The target is a C2 domain-containing protein from flowering plants (Mesangiospermae), and the sequence here may be just one domain of it. The site combines a short helix, the loop that follows it and neighboring strands, offering hydrophobic side chains, exposed backbone and several charges.

Target sequence: MPQGTLQVLLISAKGLENTDCIKGMDPYVVLICRSQEQRSSVASGQGSEPKWNENFIFTITEGVTELILKIMDKDPIAHDFVGEATVPLKPLFLGGNIPPTAYRVVKEEKYKGEIKVALTFTPAQGGRSR

The starting design, an 88-residue minibinder: MKKYKVESDEDKFDLEKLEPLYAWETKNGKFFMPIVRKRPNSKDKEKEIIYQILLKKKGKNLFEVTIFDQKGNEVEKKEYKLKLKEIQ

This is the structural model for those sequences.
């Protein structure tokens, strides 16, 4: 498995559904790369079509195979889980970049919209960046 | 990043009804097709077969094509005759 740096541009989502409904959602994203976890800002008042345009950096070490994007709806008492997207990383490690791409958001085997990210992988050393 | 339409004389692409056939040039003569659907035909988007496809130019209209499944496993690597036409 390659080592290096994963840069994630979290762009937006659309078509998000939360059936527990609703005065409109305040979505944010928890980005998980193995044991590393980062959170986006809350897209307050943006409902089913949030926009973030935020960058996140992860260290890629042995055994990392996927990026998980968990979408949460901020609530004064308890945050709701909206759904999750899984981005496999092996094609990125071989290709270097993935352009802005929408990935399916799924909860309980049901489609709950899509989330758009762009990915860049920079090998740590001995890479082709020279 | 430049976007290309991928055209093939090879039956595999037409018979599998892979779409969309768009690729982006990433680095050093590599092109990436991030979401390619096999025979898209149903409202059940969760069970749709999706590939990621990496193209590495090997010569004029000749590309090493690596196809990955949704888990990122390589399911095919083969050379194809492809024409990439820049669009936008």
């Amino acid at each position: 498995m390659p080592q290096g740096t994963l840069q994630v541009l979290l762009i937006s989502a659309k078509g998000l559904e939360n059936t527990d409904c609703i005065k409109g959602m305040d979505p944010y994203v928890v980005l998980i790369c193995r044991s590393q976890e980062q959170r986006s800002s809350v897209a307050s008042g943006q409902g089913s079509e949030p926009k973030w345009n935020e960058n996140f950096i992860f260290t890629i070490t042995e055994g990392v195979t996927e990026l998980i994007l968990k979408i949460m709806d901020k609530d004064p008492i308890a945050h709701d889980f909206v759904g999750e997207a899984t981005v496999p990383l092996k094609p990125l490690f071989l290709g270097g970049n993935i352009p802005p791409t929408a990935y399916r958001v799924v909860k309980e085997e049901k489609y709950k919209g899509e989330i758009k990210v762009a990915l860049t992988f920079t090998p740590a050393q001995g890479g082709r960046s020279r | 990043m430049k976007k290309y339409k991928v055209e093939s004389d090879e039956d595999k692409f037409d018979l599998e009804k892979l779409e969309p056939l768009y690729a982006w040039e990433t680095k050093n003569g590599k092109f990436f097709m991030p979401i390619v659907r096999k025979r898209p035909n149903s409202k059940d988007k969760e069970k749709e077969i999706i590939y990621q496809i990496l193209l590495k130019k090997k010569g004029k209209n000749l590309f090493e094509v690596t196809i990955f499944d949704q888990k990122g496993n390589e399911v095919e690597k083969k050379e194809y005759k492809l024409k990439l036409k820049e669009i936008q």

The binder lays its strands across the target's helix (P91, L94, G95), loop (N97 to P99) and adjoining strand (T101 to R104), while a binder loop reaches target K110 and Y111. Each step makes one substitution in the running best. All the structures, and all the gains, losses and ties, are computational estimates rather than measurements.

What does T26D do in the binder's second strand? It underperforms the starting design badly in silico. The threonine hydrogen-bonds to the backbone of target G95 and rests against N97, whereas the aspartate variant cannot be placed reliably. A negative charge may be unwelcome beside backbone carbonyls.

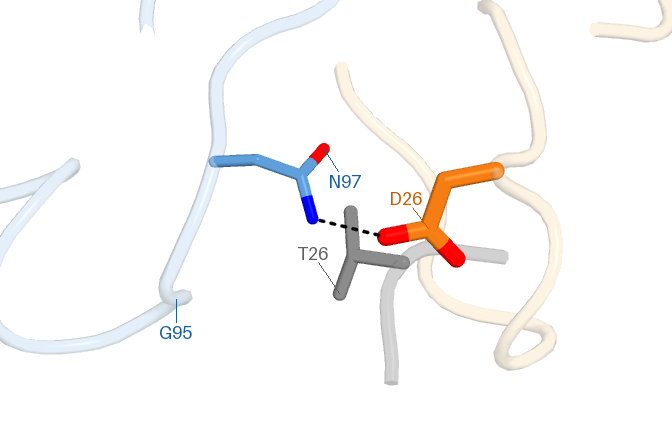
T26D beside target G95 and N97, with the old side chain in gray, the new one in orange and target residues in blue. Each close-up shows one of several predicted models, with close polar atoms joined by dashes; the discussion ignores those that don't recur across predictions.

How about reversing a loop charge with E46K? This variant also underperforms. The glutamate lies against target E109, K110 and Y111 and hydrogen-bonds to the Y111 backbone. Lysine yields no dependable pose, but it probably forfeits that bond and may be repelled by target K110.

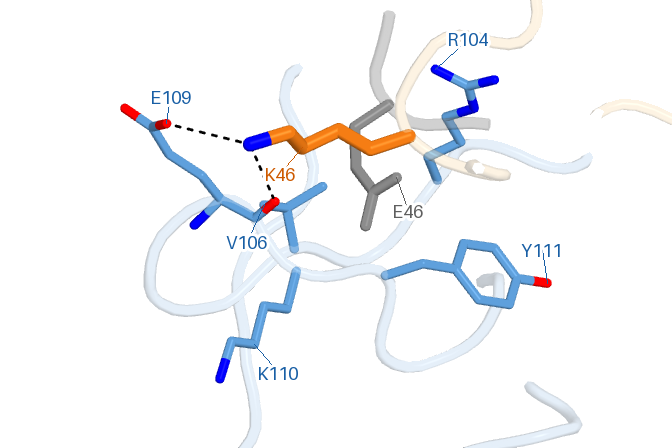
E46K among target R104, V106, E109, K110 and Y111.

What happens with M1Q, at the binder's N-terminus? It outperforms the start in silico and becomes the running best. Methionine sits against target P99, which glutamine only grazes. Meanwhile, binder T26 shifts its packing from target N97 to G95, and binder K27 gains packing and a backbone hydrogen bond with N97. The benefit may come from this rearrangement.

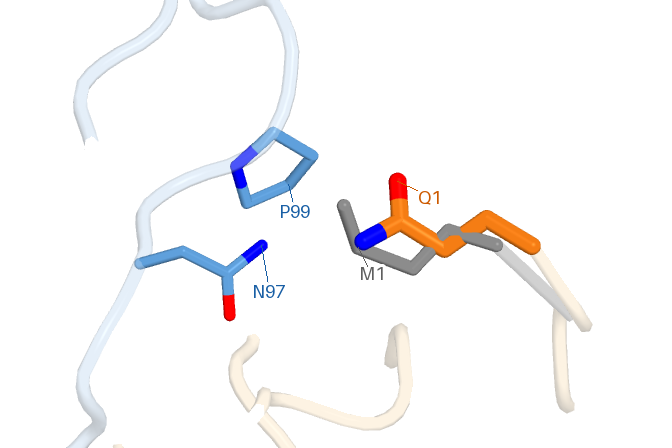
M1Q near target N97 and P99.

How does Q52H fare in the fourth strand? It underperforms the running best by a wide margin. The glutamine hydrogen-bonds to target Y103, and with histidine the binding geometry is uncertain. A rigid ring may be unable to put a bonding atom where the flexible amide does.

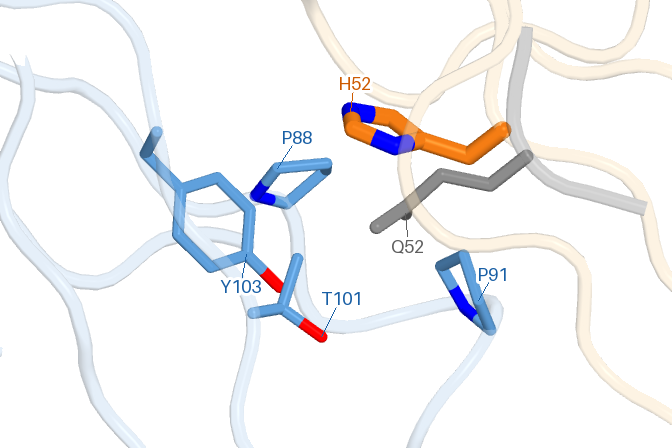
Q52H with target P88, P91, T101 and Y103.

Does removing a loop charge with E48Q matter? The two designs perform about equally in silico, so E48 stays. Although it forms a salt bridge with target R104 in the starting design, in the running best it bonds to R104 through its own backbone, as glutamine also does.

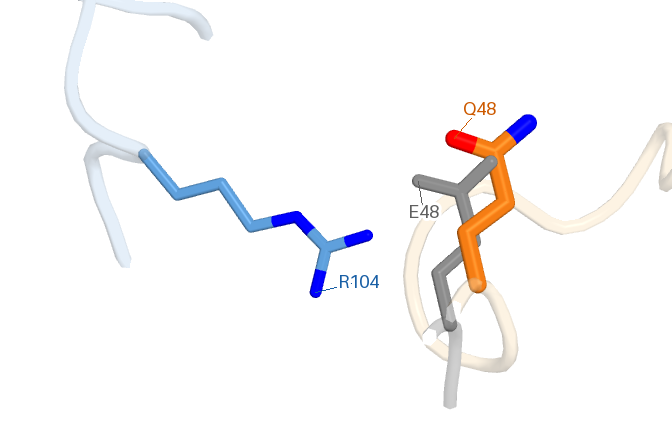
E48Q next to target R104.

And E48K, at the same position? This one underperforms. The backbone bond disappears, leaving lysine scarcely in contact with target R104, and the binder loses packing at target T101, Y111 and T120. Since neutral glutamine is tolerated, repulsion from the arginine is a likelier cause than loss of the negative charge.

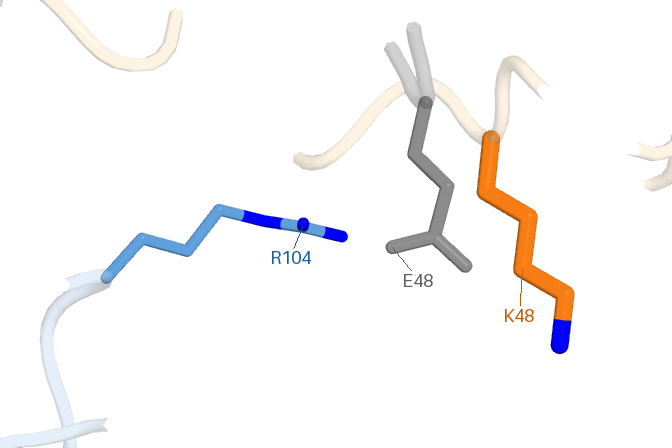
E48K next to target R104.

What comes of N28S, in the loop between the second and third strands? In silico, it underperforms. Asparagine hydrogen-bonds to the backbones of target L94 and G95, while serine merely brushes L94. Binder K27 also loses packing against target N97 and T120, suggesting that serine is too short to anchor this loop.

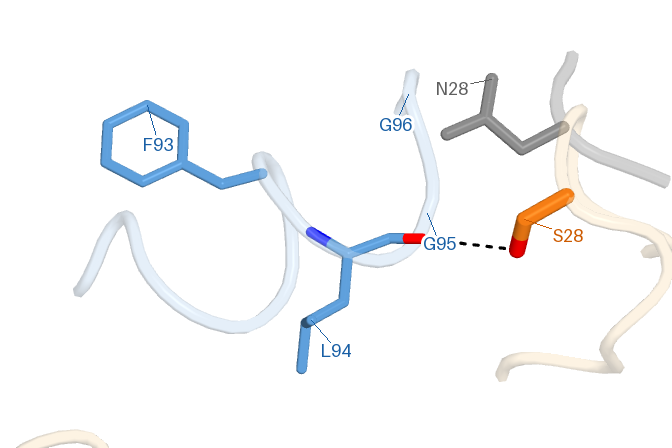
N28S alongside target F93, L94, G95 and G96.

How does the fifth strand take F68I? The variant underperforms the running best. Phenylalanine covers K90, P91 and L94 on the target's helix. No trustworthy pose emerges for isoleucine, but a smaller, branched side chain plausibly cannot span that patch.

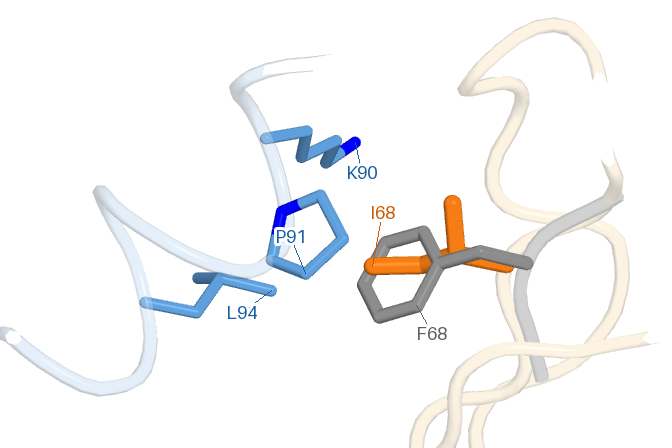
F68I facing target K90, P91 and L94.

Back in the fourth strand, what does Q52N do? It underperforms severely in silico, and its placement is uncertain. Asparagine keeps the amide but is one carbon shorter. Together with the histidine result, this suggests that the bond to target Y103 depends on glutamine's reach and geometry.

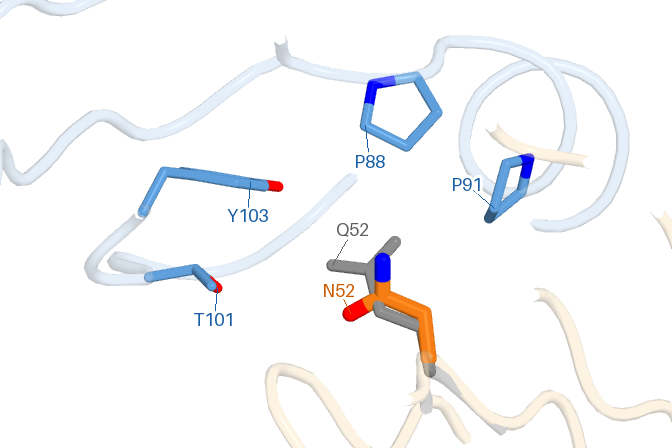
Q52N, laid onto the earlier design's pose, with target P88, P91, T101 and Y103.

What about P34Q, in the third strand? It strongly outperforms in silico, joining M1Q in the new running best. Proline leans on target T101, whereas glutamine hydrogen-bonds to the backbone of A102. Binder K30 gains packing against target L94, and binder Q52 and L54 against P91, though binder I35 loses touch with T101. Both the new bond and the removal of a proline, which suits strands poorly, may contribute.

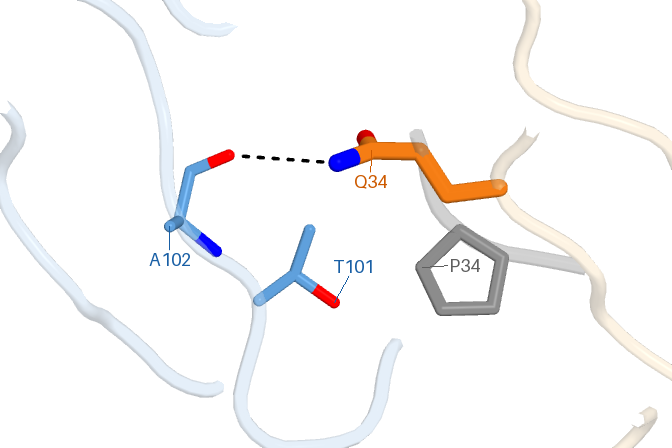
P34Q beside target T101 and A102.

What is the effect of L54N, in the fourth strand? It underperforms the new running best. Leucine nestles against target P91, L94 and G95. Asparagine keeps the L94 contact and hydrogen-bonds to the P91 backbone, but binder K27 loses its hold on target N97. The added bond apparently does not make up for the lost hydrophobic coverage.

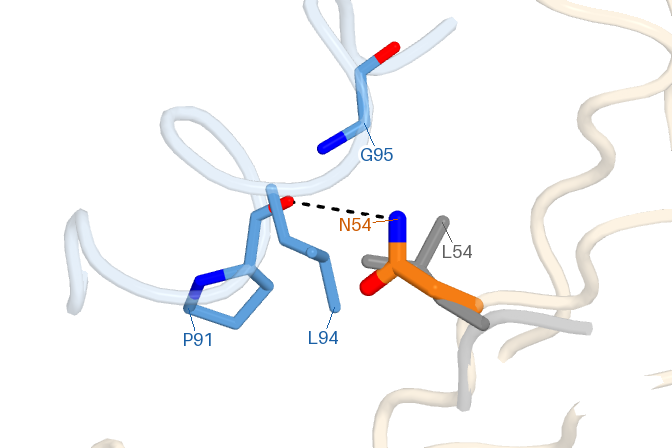
L54N with target P91, L94 and G95.

How does T26D behave with M1Q+P34Q in place? Once again it underperforms heavily. Threonine packs against target G95 and bonds to its backbone, and aspartate again gives no reliable pose. The repeat points to a local mismatch.

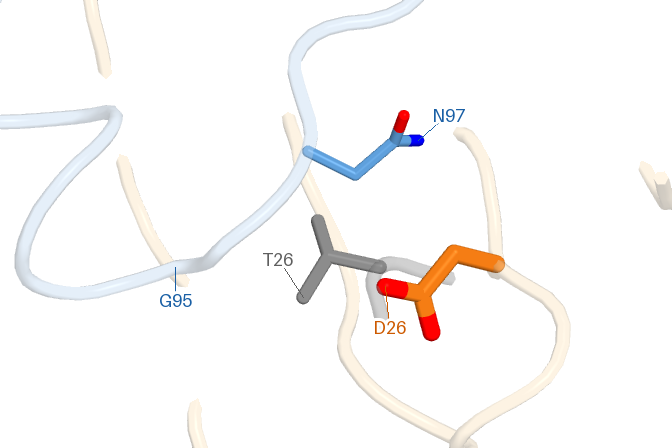
T26D near target G95 and N97.

What if Q1M restores the original first residue? The result is roughly a tie in silico, so Q1 is kept. Glutamine now has no consistent target contact, while methionine touches target N97 and P99 and binder Q52 loses its packing with P91. The contacts do not explain why glutamine's earlier advantage has faded.

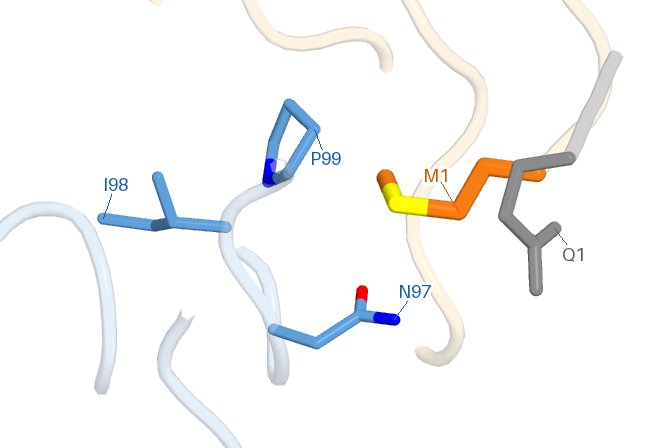
Q1M beside target N97, I98 and P99.

Does adding a loop charge with Q70E change anything? It performs on a par with the running best and is not adopted. Glutamine only skims target P88 and R104, while glutamate forms a salt bridge with R104. The cost of stripping water from the charges may cancel their attraction.

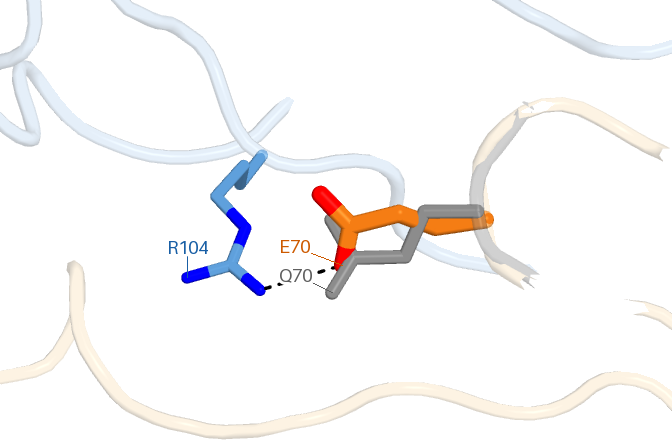
Q70E near target R104.

How does K27R, one positive loop residue for another, turn out? It underperforms dramatically in silico. Arginine retains lysine's contacts with target N97 and T120 but loses the packing against G96 and the hydrogen bond to the F121 backbone. Farther away, binder Q34 switches its bond from target A102 to T101, binder K45 lets go of R104 and Y111, and binder R39 approaches the like-charged target R104. The bulkier tip may shift the whole interface.

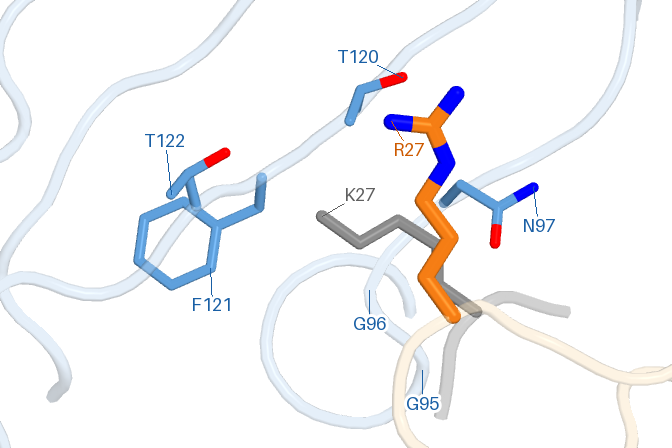
K27R among target G95, G96, N97, T120, F121 and T122.

What does K30F bring to the third strand? It comes out about level in silico, and K30 remains. Lysine touches target L94 and hydrogen-bonds to its backbone. Phenylalanine lies against L94 and G95 without that bond, while binder Q52 and T66 lose packing on the target's helix. The gains and losses seem to balance.

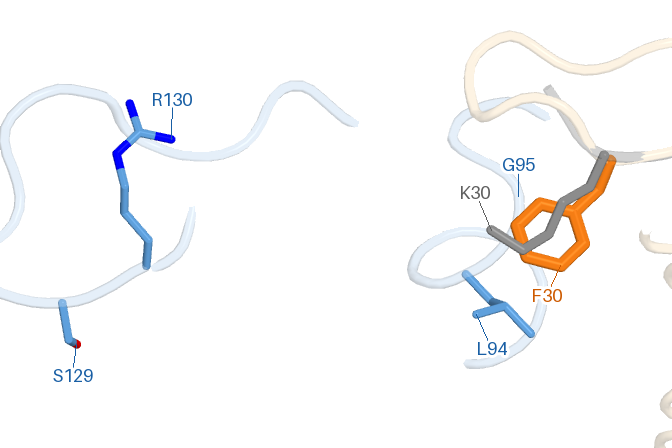
K30F with target L94, G95, S129 and R130.

The best design overall is M1Q+P34Q, which far outperforms the start in silico and has a confidently predicted interface.

Its sequence: QKKYKVESDEDKFDLEKLEPLYAWETKNGKFFMQIVRKRPNSKDKEKEIIYQILLKKKGKNLFEVTIFDQKGNEVEKKEYKLKLKEIQ

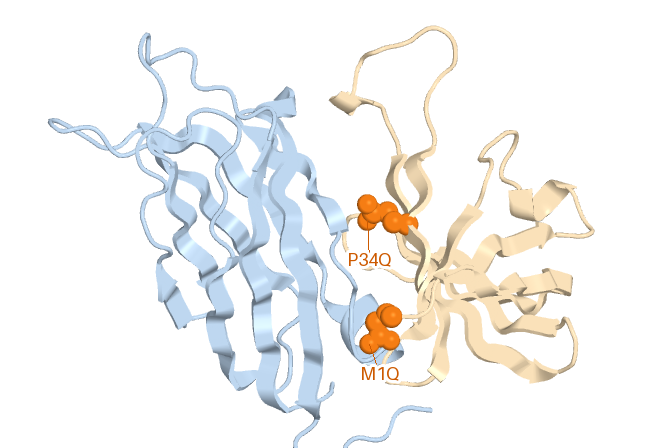
The final complex, with the target in pale blue, the binder in pale orange and the M1Q+P34Q side chains as orange spheres.

For this target, the predictions favor well-fitted polar side chains that reach exposed backbone. Binder T26 and N28 engage the end of the helix at target L94 and G95, binder K27 reaches target F121, and binder E46 bonds to target Y111. Glutamine suits binder position 34, where it meets target A102 and brings the largest predicted gain, and position 52, opposite target Y103. Over target P91 and L94, the models prefer hydrophobic cover: leucine at binder position 54 and an aromatic ring at 68.

Binder positions 30 and 70 are more forgiving, as is position 1 once Q34 is present, and position 48 accepts glutamate or glutamine. The predictions argue against aspartate at 26, positive charge at 46 or 48 near the target's basic residues, a small polar residue at 54, and smaller side chains at 28 or 68. Even conservative substitutions such as K27R and Q52N carry large computed penalties, so length and shape appear to matter as much as chemical class.